Scientist: An arginine on a loop of our target, the Sphingomonas head-tail connector protein, meets both chains of the starting antibody Fv.

The target is: MTELVALSDIKNDLGLDPGATDQDARIKRLIKAARRSVEKRIGYSVVGDEPTIPVDDIDVVRQAICLIVATWFALPEGVSVDGRAGSAELPLGVSWLLDPVAKWAED

The antibody is: VH: QVQLQETGGGLVQPGGSMKISCVTSGFRLSSHDMSWVRQSPGKGLEWVAEIENKYDDYTTYYAPSVKGRFTVSRDDSQNMVYLQMNNLRAEDTGIYYCAQIIHYRDAMDYWGQGTTVTVSS VL: DIVLTQTPLTLPVSPGQRATISCRASQSLLLLGGSKLNWYQQKPGQPPKLLVHAGRRLASGVPARFSGSGSGTDFTLTIHPVEPEDFATYYCQQTRGTVDTFGGGTKLEIK

This is the structural model for those sequences.
């Protein structure tokens, strides 16, 4: 199962040349890290053969992932953002998008 | 119905090698991250290694104490997880557990009963 | 590596009382995905059992007398009232980084 957010959509959102591939590996890592972090926040899976996310919530989660990737892309390259290696500050709008759809909403 | 069973433990000399296995059933292994944790008397629990699910490209992570010596792997079609342990030391002695991780919970939801590895000169 | 310090090492209590176990992390465990702190119970001769994930979320089938709380670096597992089956060793675990670590454990003993 492919990521919920496509590499090409992120490159378009960031204003990157579609033909320039020098940032592709970095962006793919950010998409994975953002998706895994969002899954842990909301308590659902969004990839794989049988994702558990409610169908009506997919678009909000896609938007949250895009926001997170854009925010992390602006950080210096030496900062690790994968779900196992470290942290970056939450984008201000992420809680607004995710809290209504989180399984753990009463945190 | 989730079941995990570790096998392959035993006695090994320092500097030796051993491969232990985890037989899984009751869940789709390809959708789960899996971990190895060991425990020795007086030292408590120590995380050893982790291997991510198929959709996260089977990425592996290792504790510093075992990195370069241990290799975690899996065969989803056979419902097996493996830990290859090389250049074993006395401090590697312990009970080795495999554990299932539901990745969006980020916790070890189910554990096997463990297999004992004894590294003794 | 993130160091987890559990206190006390041994906690004598009588059944019916409240037990409070502390886990302190050397750096904040709060990330986008929540608090990266789990609690496990282990009885002799058994593997650990998940009690709490994400700092405060009870695992399925865990009695309500268990509760997790805490912020950033300071986390607490509370058992109230303590039942005879609760005498065991308790471990916290962090999953923030690429290296997981466990606390040293707290042995809950009958007083």
């Amino acid at each position: 199962m492919t990521e919920l957010v496509a590499l090409s959509d992120i490159k378009n959102d960031l204003g990157l040349d579609p033909g320039a591939t020098d940032q592709d590996a970095r962006i793919k890592r950010l998409i994975k890290a953002a998706r895994r972090s969002v899954e842990k926040r909301i308590g659902y899976s969004v990839v794989g053969d049988e994702p558990t996310i409610p169908v009506d919530d997919i678009d909000v989660v896609r938007q949250a992932i895009c926001l997170i990737v854009a925010t992390w892309f602006a950080l210096p390259e030496g900062v690790s953002v994968d779900g196992r290696a470290g942290s970056a500050e939450l984008p201000l709008g992420v809680s607004w998008l995710l809290d209504p759809v989180a399984k753990w909403a009463e945190d | 119905q989730v079941q995990l069973q570790e096998t392959g433990g035993g006695l090994v000399q320092p500097g030796g090698s051993m491969k232990i296995s985890c037989v899984t059933s009751g869940f789709r292994l390809s959708s789960h991250d899996m971990s190895w944790v060991r425990q020795s008397p007086g030292k408590g629990l120590e995380w050893v290694a982790e291997i991510e699910n198929k959709y996260d490209d089977y990425t592996t992570y290792y504790a510093p104490s075992v990195k370069g010596r241990f290799t975690v792997s899996r065969d989803d079609s056979q419902n097996m997880v493996y830990l290859q342990m090389n250049n074993l030391r006395a401090e590697d002695t312990g009970i080795y557990y495999c554990a299932q991780i539901i990745h969006y919970r980020d916790a070890m939801d189910y554990w096997g009963q463990g297999t004992t590895v004894t590294v003794s000169s | 590596d993130i160091v987890l310090t559990q206190t006390p090492l041994t906690l004598p209590v009588s059944p019916g009382q409240r037990a409070t176990i502390s886990c302190r992390a050397s750096q904040s465990l709060l990330l986008l995905g929540g608090s990266k702190l789990n609690w496990y119970q282990q009885k002799p001769g058994q593997p650990p059992k998940l009690l709490v994930h994400a700092g405060r979320r009870l695992a399925s089938g865990v009695p309500a007398r268990f509760s997790g709380s805490g912020s950033g670096t300071d986390f607490t597992l509370t058992i109230h009232p303590v039942e005879p089956e609760d005498f065991a060793t308790y471990y916290c675990q962090q999953t923030r980084g690429t290296v997981d670590t466990f606390g040293g454990g707290t042995k809950l003993e009958i007083k």

Colleague: That is Arg84. Numbering runs sequentially along each chain; antibody residues are marked heavy or light, and the rest are the target's. All structures and outcomes here are computed, not measured.

Scientist: What about heavy tyrosine 55 to methionine with light arginine 57 to histidine?

Colleague: The tyrosine touches Met1 and Gly48 and hydrogen-bonds to Asp49; the arginine contacts Trp104 and salt-bridges Asp107. This design ranks worse. Both replacements still pack, but the polar links vanish, probably explaining the drop.

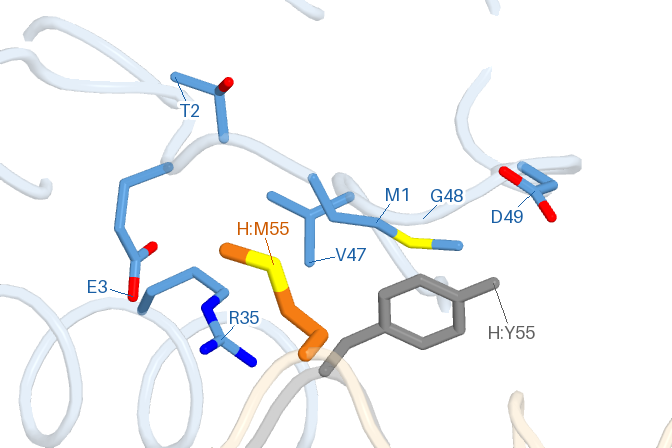
Heavy tyrosine 55 to methionine near Met1 and Asp49, with old side chain gray, new orange and target residues blue. Here and below, any dashes link polar atoms that lie close in one sampled model; only those that persist from model to model count as bonds in the text.

Scientist: Light leucine 31 to phenylalanine with light glycine 33 to aspartate?

Colleague: The leucine rests on Ser87; the glycine grazes Ser37, Lys40 and Arg41. The pair is predicted to be tolerated. Phenylalanine meets Ser37 and Gly86, and aspartate hydrogen-bonds to Ser95, apparently an even trade. Only improvements carry forward, so the start remains our template.

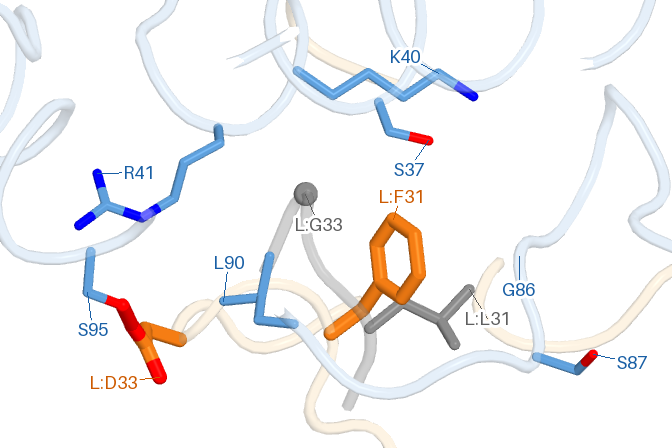
Light leucine 31 to phenylalanine and glycine 33 to aspartate, near Ser37, Ser87 and Ser95.

Scientist: Light leucine 31 to methionine with light arginine 57 to tyrosine?

Colleague: The originals contact Ser87, and Trp104 and Asp107, respectively. The result is a poorer predicted binder. Methionine touches Gly86, while tyrosine keeps only the Trp104 packing. Again, losing the positive charge beside Asp107 may matter.

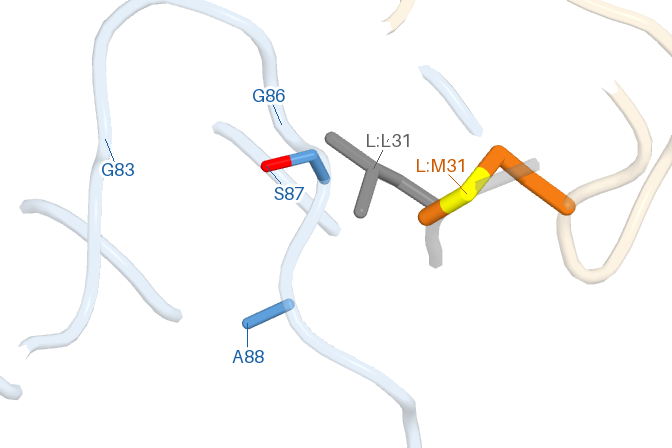
Light leucine 31 to methionine, near Gly86 and Ser87.

Scientist: Heavy arginine 28 to histidine with heavy threonine 59 to glutamate?

Colleague: Arginine pairs with Asp49 and Glu50, and threonine hydrogen-bonds to Lys32. The ranking hardly moves. Histidine makes no lasting contact and glutamate only brushes Lys32, suggesting those links are dispensable.

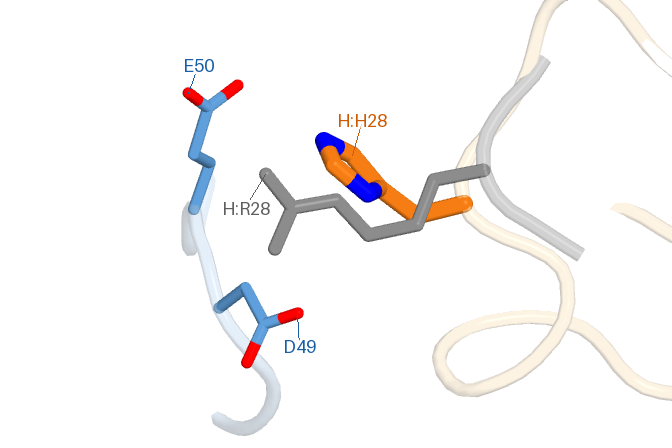
Heavy arginine 28 to histidine, near Asp49 and Glu50.

Scientist: Heavy tyrosine 104 to tryptophan?

Colleague: This CDR-H3 ring lies against Glu39, Gly43, Tyr44 and Ser45. The mutation is predicted to be tolerated. Tryptophan covers the same residues, so its extra bulk seems to add little.

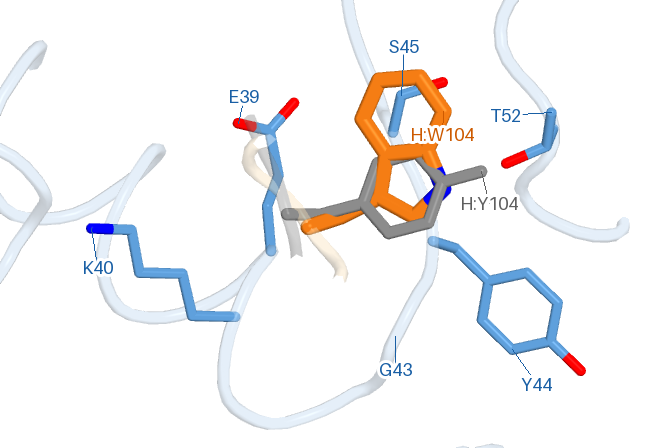
Heavy tyrosine 104 to tryptophan, near Glu39 and Tyr44.

Scientist: Light threonine 98 to leucine with light aspartate 100 to tyrosine?

Colleague: Both hold Arg84 from CDR-L3, threonine through a backbone hydrogen bond and aspartate through a salt bridge. This design ranks better and becomes the template. The backbone bond stays, tyrosine hydrogen-bonds to Arg84, and both newcomers pack against it. Arginine offers a long chain and a flat face, and covering them plausibly helps.

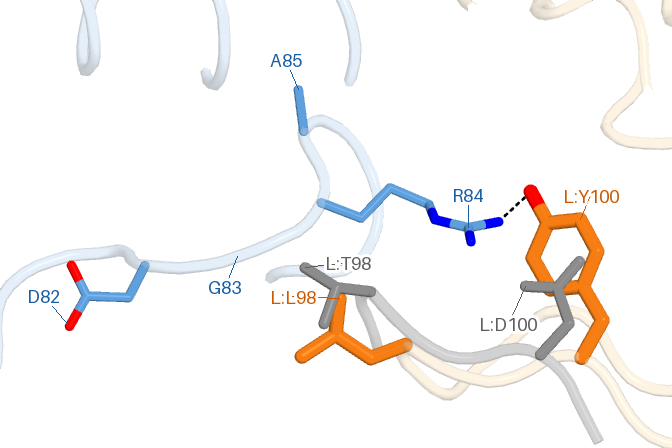
Light threonine 98 to leucine and aspartate 100 to tyrosine, around Arg84.

Scientist: Heavy glutamate 52 to glutamine with heavy histidine 103 to tyrosine?

Colleague: Glutamate salt-bridges the helical Lys32 and Arg36; histidine touches Arg36 and Glu39. The pair is predicted to be damaging. Tyrosine preserves histidine's contacts, but glutamine manages only a hydrogen bond to Lys32, making lost charge the likelier cause.

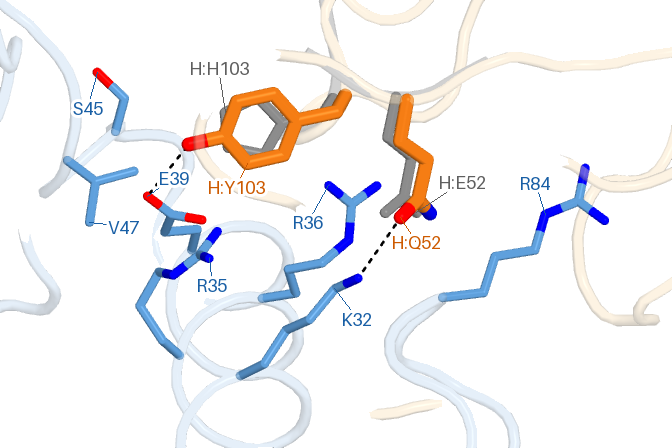
Heavy glutamate 52 to glutamine and histidine 103 to tyrosine, near Lys32, Arg36 and Glu39.

Scientist: Heavy isoleucine 101 to valine with light leucine 98 to isoleucine?

Colleague: The former has no stable target contact; the latter holds Arg84. The design ranks level with the template. Valine stays uninvolved, and the new isoleucine keeps the Arg84 contacts while touching Gly83, as seems reasonable for conservative swaps.

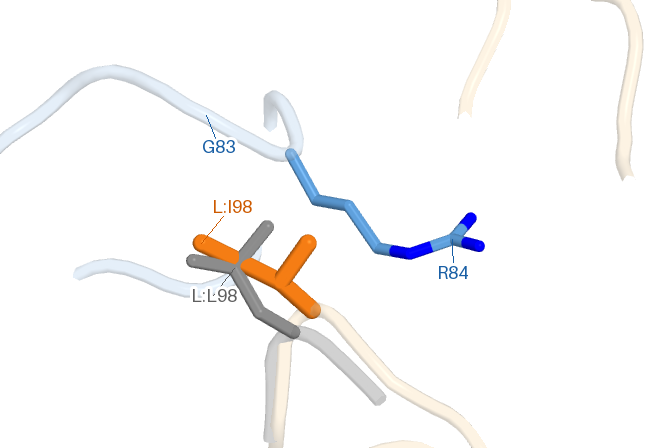
Light leucine 98 to isoleucine, near Gly83 and Arg84.

Scientist: Heavy aspartate 56 to asparagine with light leucine 32 to methionine?

Colleague: Aspartate contacts Lys32 and salt-bridges Arg35 and Arg36; leucine touches Leu90. This is a poorer predicted binder. Methionine adds Ser37, Arg41 and Ile68, but asparagine forfeits the salt bridges, and heavy His103 loses its contacts. The extra packing apparently cannot compensate.

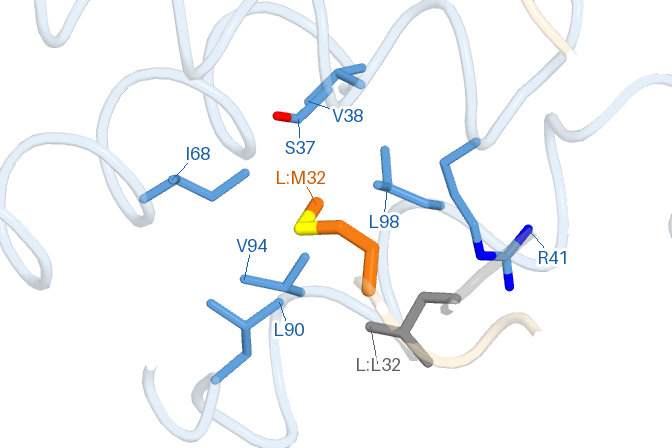
Light leucine 32 to methionine, near Arg41, Ile68 and Leu90.

Scientist: Light glycine 34 to leucine?

Colleague: This CDR-L1 glycine only skims Asp107. The mutation is predicted to be advantageous and joins the template. Leucine lies against Arg41 and Trp104, probably filling unused space, while light Leu32 regains Ser37 and Arg41.

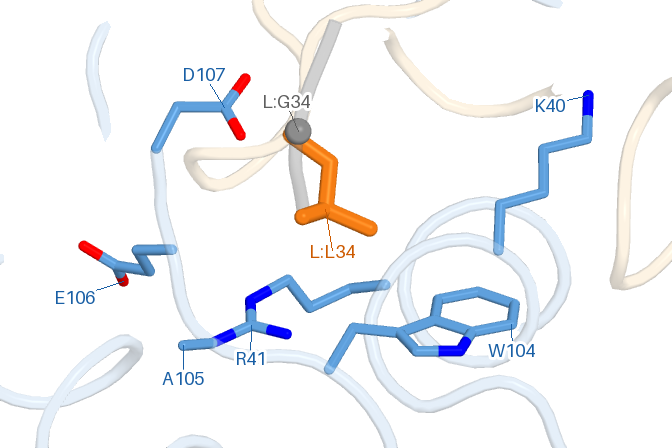
Light glycine 34 to leucine, near Arg41 and Trp104.

Scientist: Heavy arginine 28 to lysine with light tyrosine 100 to aspartate?

Colleague: Arginine pairs with Asp49, and tyrosine holds Arg84. The ranking is essentially unchanged. Lysine keeps the Asp49 bridge and aspartate restores the one to Arg84. Light Leu98 may therefore matter more to the earlier gain, though no design tests it alone.

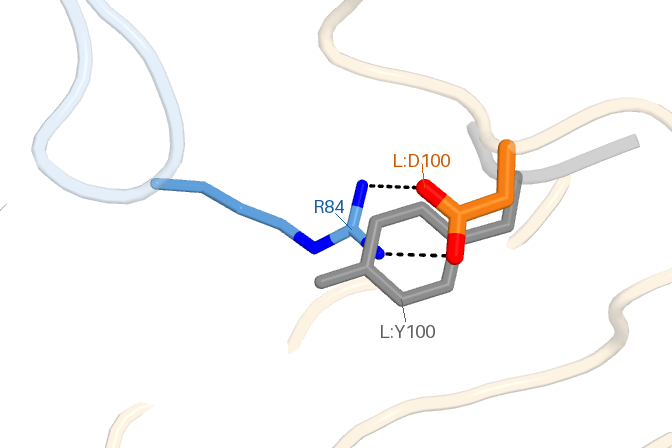
Light tyrosine 100 to aspartate, beside Arg84.

Scientist: Light serine 35 to asparagine?

Colleague: Serine hydrogen-bonds to Asp107 through backbone and side chain. The design ranks worse. Asparagine finds no steady partner, light Leu34 leaves Trp104, and light Arg57 loses Asp107, suggesting a wider local disturbance.

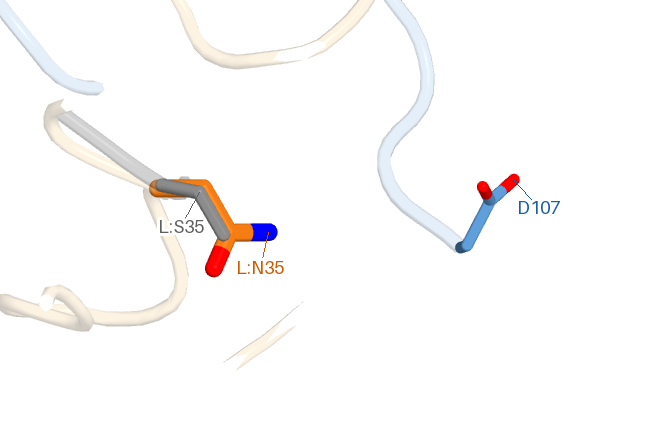
Light serine 35 to asparagine, beside Asp107.

Scientist: Light leucine 32 to asparagine with light serine 35 to asparagine?

Colleague: Leucine touches Ser37, Val38, Arg41 and Leu90; serine holds Asp107. Together the mutations give a better predicted binder, our new template. Light Asn32 hydrogen-bonds to the backbones of Ala88 and Leu90, and light Asn35 now bonds to Asp107. Since the latter alone ranks worse, light Asn32 probably drives the gain, perhaps by anchoring CDR-L1.

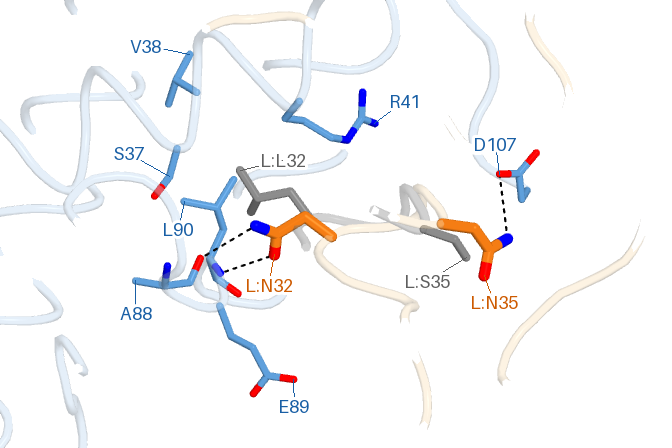
Light leucine 32 and serine 35, each to asparagine, near Ala88, Leu90 and Asp107.

Scientist: Heavy arginine 28 to lysine by itself?

Colleague: The arginine salt-bridges Asp49. The swap is predicted to be tolerated. Lysine keeps that bridge and adds packing, so the two look interchangeable.

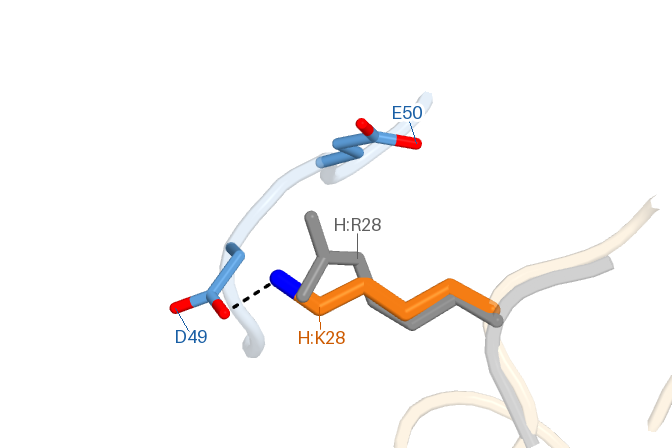
Heavy arginine 28 to lysine, near Asp49 and Glu50.

Scientist: Light leucine 31 to tyrosine with light arginine 57 to glutamine?

Colleague: Leucine touches Ser87 and Glu89; arginine engages Trp104, Ala105 and Asp107. This combination is predicted to be damaging. Tyrosine hydrogen-bonds to Ser37 and Ala88, light Asn32 loses its Ala88 bond, and glutamine holds only Trp104. Either mutation could be responsible.

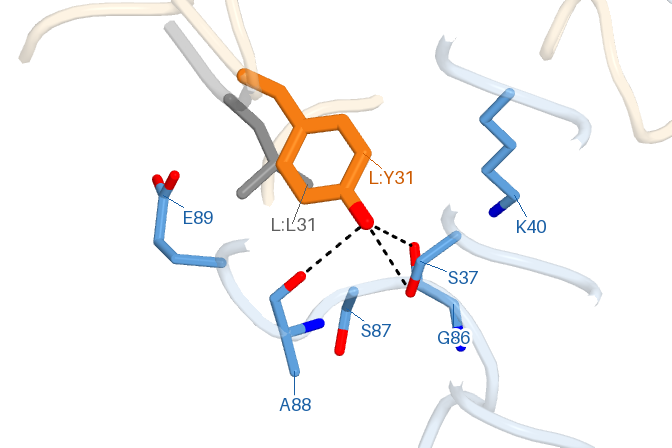
Light leucine 31 to tyrosine, near Ser37, Ser87 and Ala88.

Scientist: Heavy tyrosine 55 to valine with heavy arginine 105 to lysine?

Colleague: Tyrosine contacts Met1, Gly48 and Asp49; arginine scarcely reaches Trp104. The design ranks about the same. Valine touches Val47, and lysine stays marginal. The tyrosine seems dispensable, which points toward light Arg57 as the costly loss in the first design.

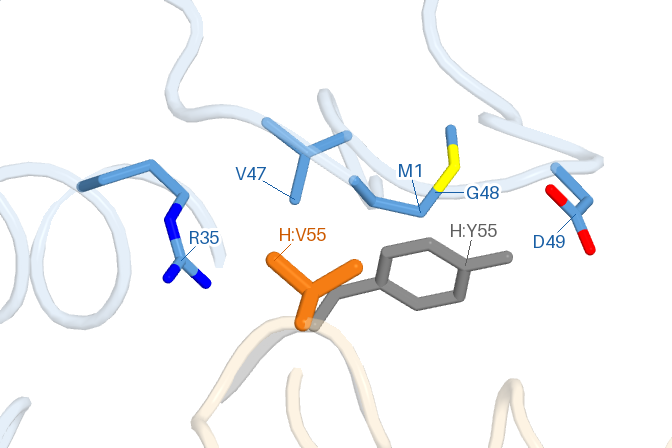
Heavy tyrosine 55 to valine, near Val47 and Asp49.

Scientist: Heavy aspartate 56 to lysine with heavy aspartate 106 to glycine?

Colleague: The first salt-bridges Arg35 and Arg36, the second Lys40. This design ranks far worse. No reliable bound arrangement emerges, so its contacts are unknown. Presumably, removing both acids and adding positive charge suits this basic helix badly.

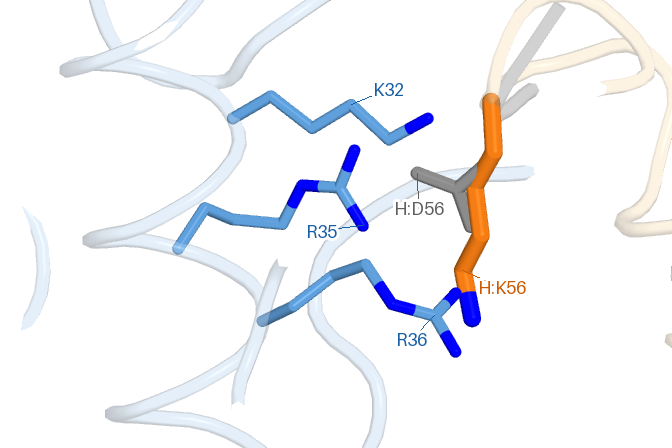
Heavy aspartate 56 to lysine, overlaid on the template's pose near Lys32, Arg35 and Arg36.

Scientist: Which design is best overall?

Colleague: The one carrying light Asn32, Leu34, Asn35, Leu98 and Tyr100, with the heavy chain unchanged. It ranks far better than the start, with a confidently predicted interface.

Its sequence is: VH: QVQLQETGGGLVQPGGSMKISCVTSGFRLSSHDMSWVRQSPGKGLEWVAEIENKYDDYTTYYAPSVKGRFTVSRDDSQNMVYLQMNNLRAEDTGIYYCAQIIHYRDAMDYWGQGTTVTVSS VL: DIVLTQTPLTLPVSPGQRATISCRASQSLLLNGLNKLNWYQQKPGQPPKLLVHAGRRLASGVPARFSGSGSGTDFTLTIHPVEPEDFATYYCQQTRGLVYTFGGGTKLEIK

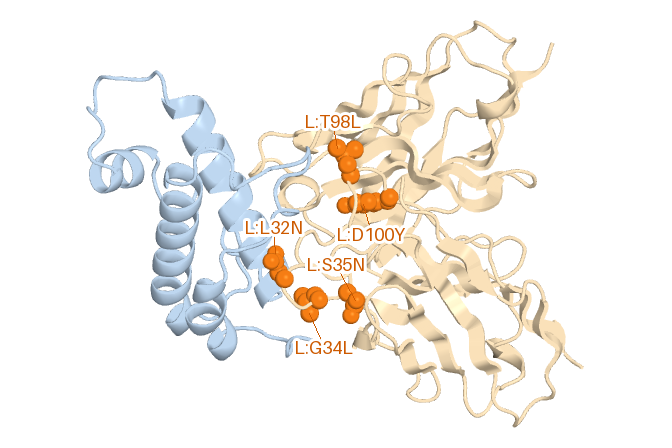
The final complex, with target pale blue, antibody pale orange and mutated side chains as orange spheres.

Scientist: What does this target want from a binder?

Colleague: The predictions favor acids at heavy 52, 56 and 106, facing Lys32, Arg35, Arg36 and Lys40, and arginine at light 57 beside Asp107, though that evidence comes from paired mutations. They favor leucine at light 34 against Arg41, and asparagine at light 32 bonding to the target's backbone. Around Arg84, they favor leucine or isoleucine at light 98, with tyrosine or aspartate at light 100. Heavy 28 and 55 appear more permissive, and heavy 104 accepts tyrosine or tryptophan. They argue against neutralizing or reversing the charges facing the basic helix and Asp107, and against asparagine at light 35 without its partner at light 32.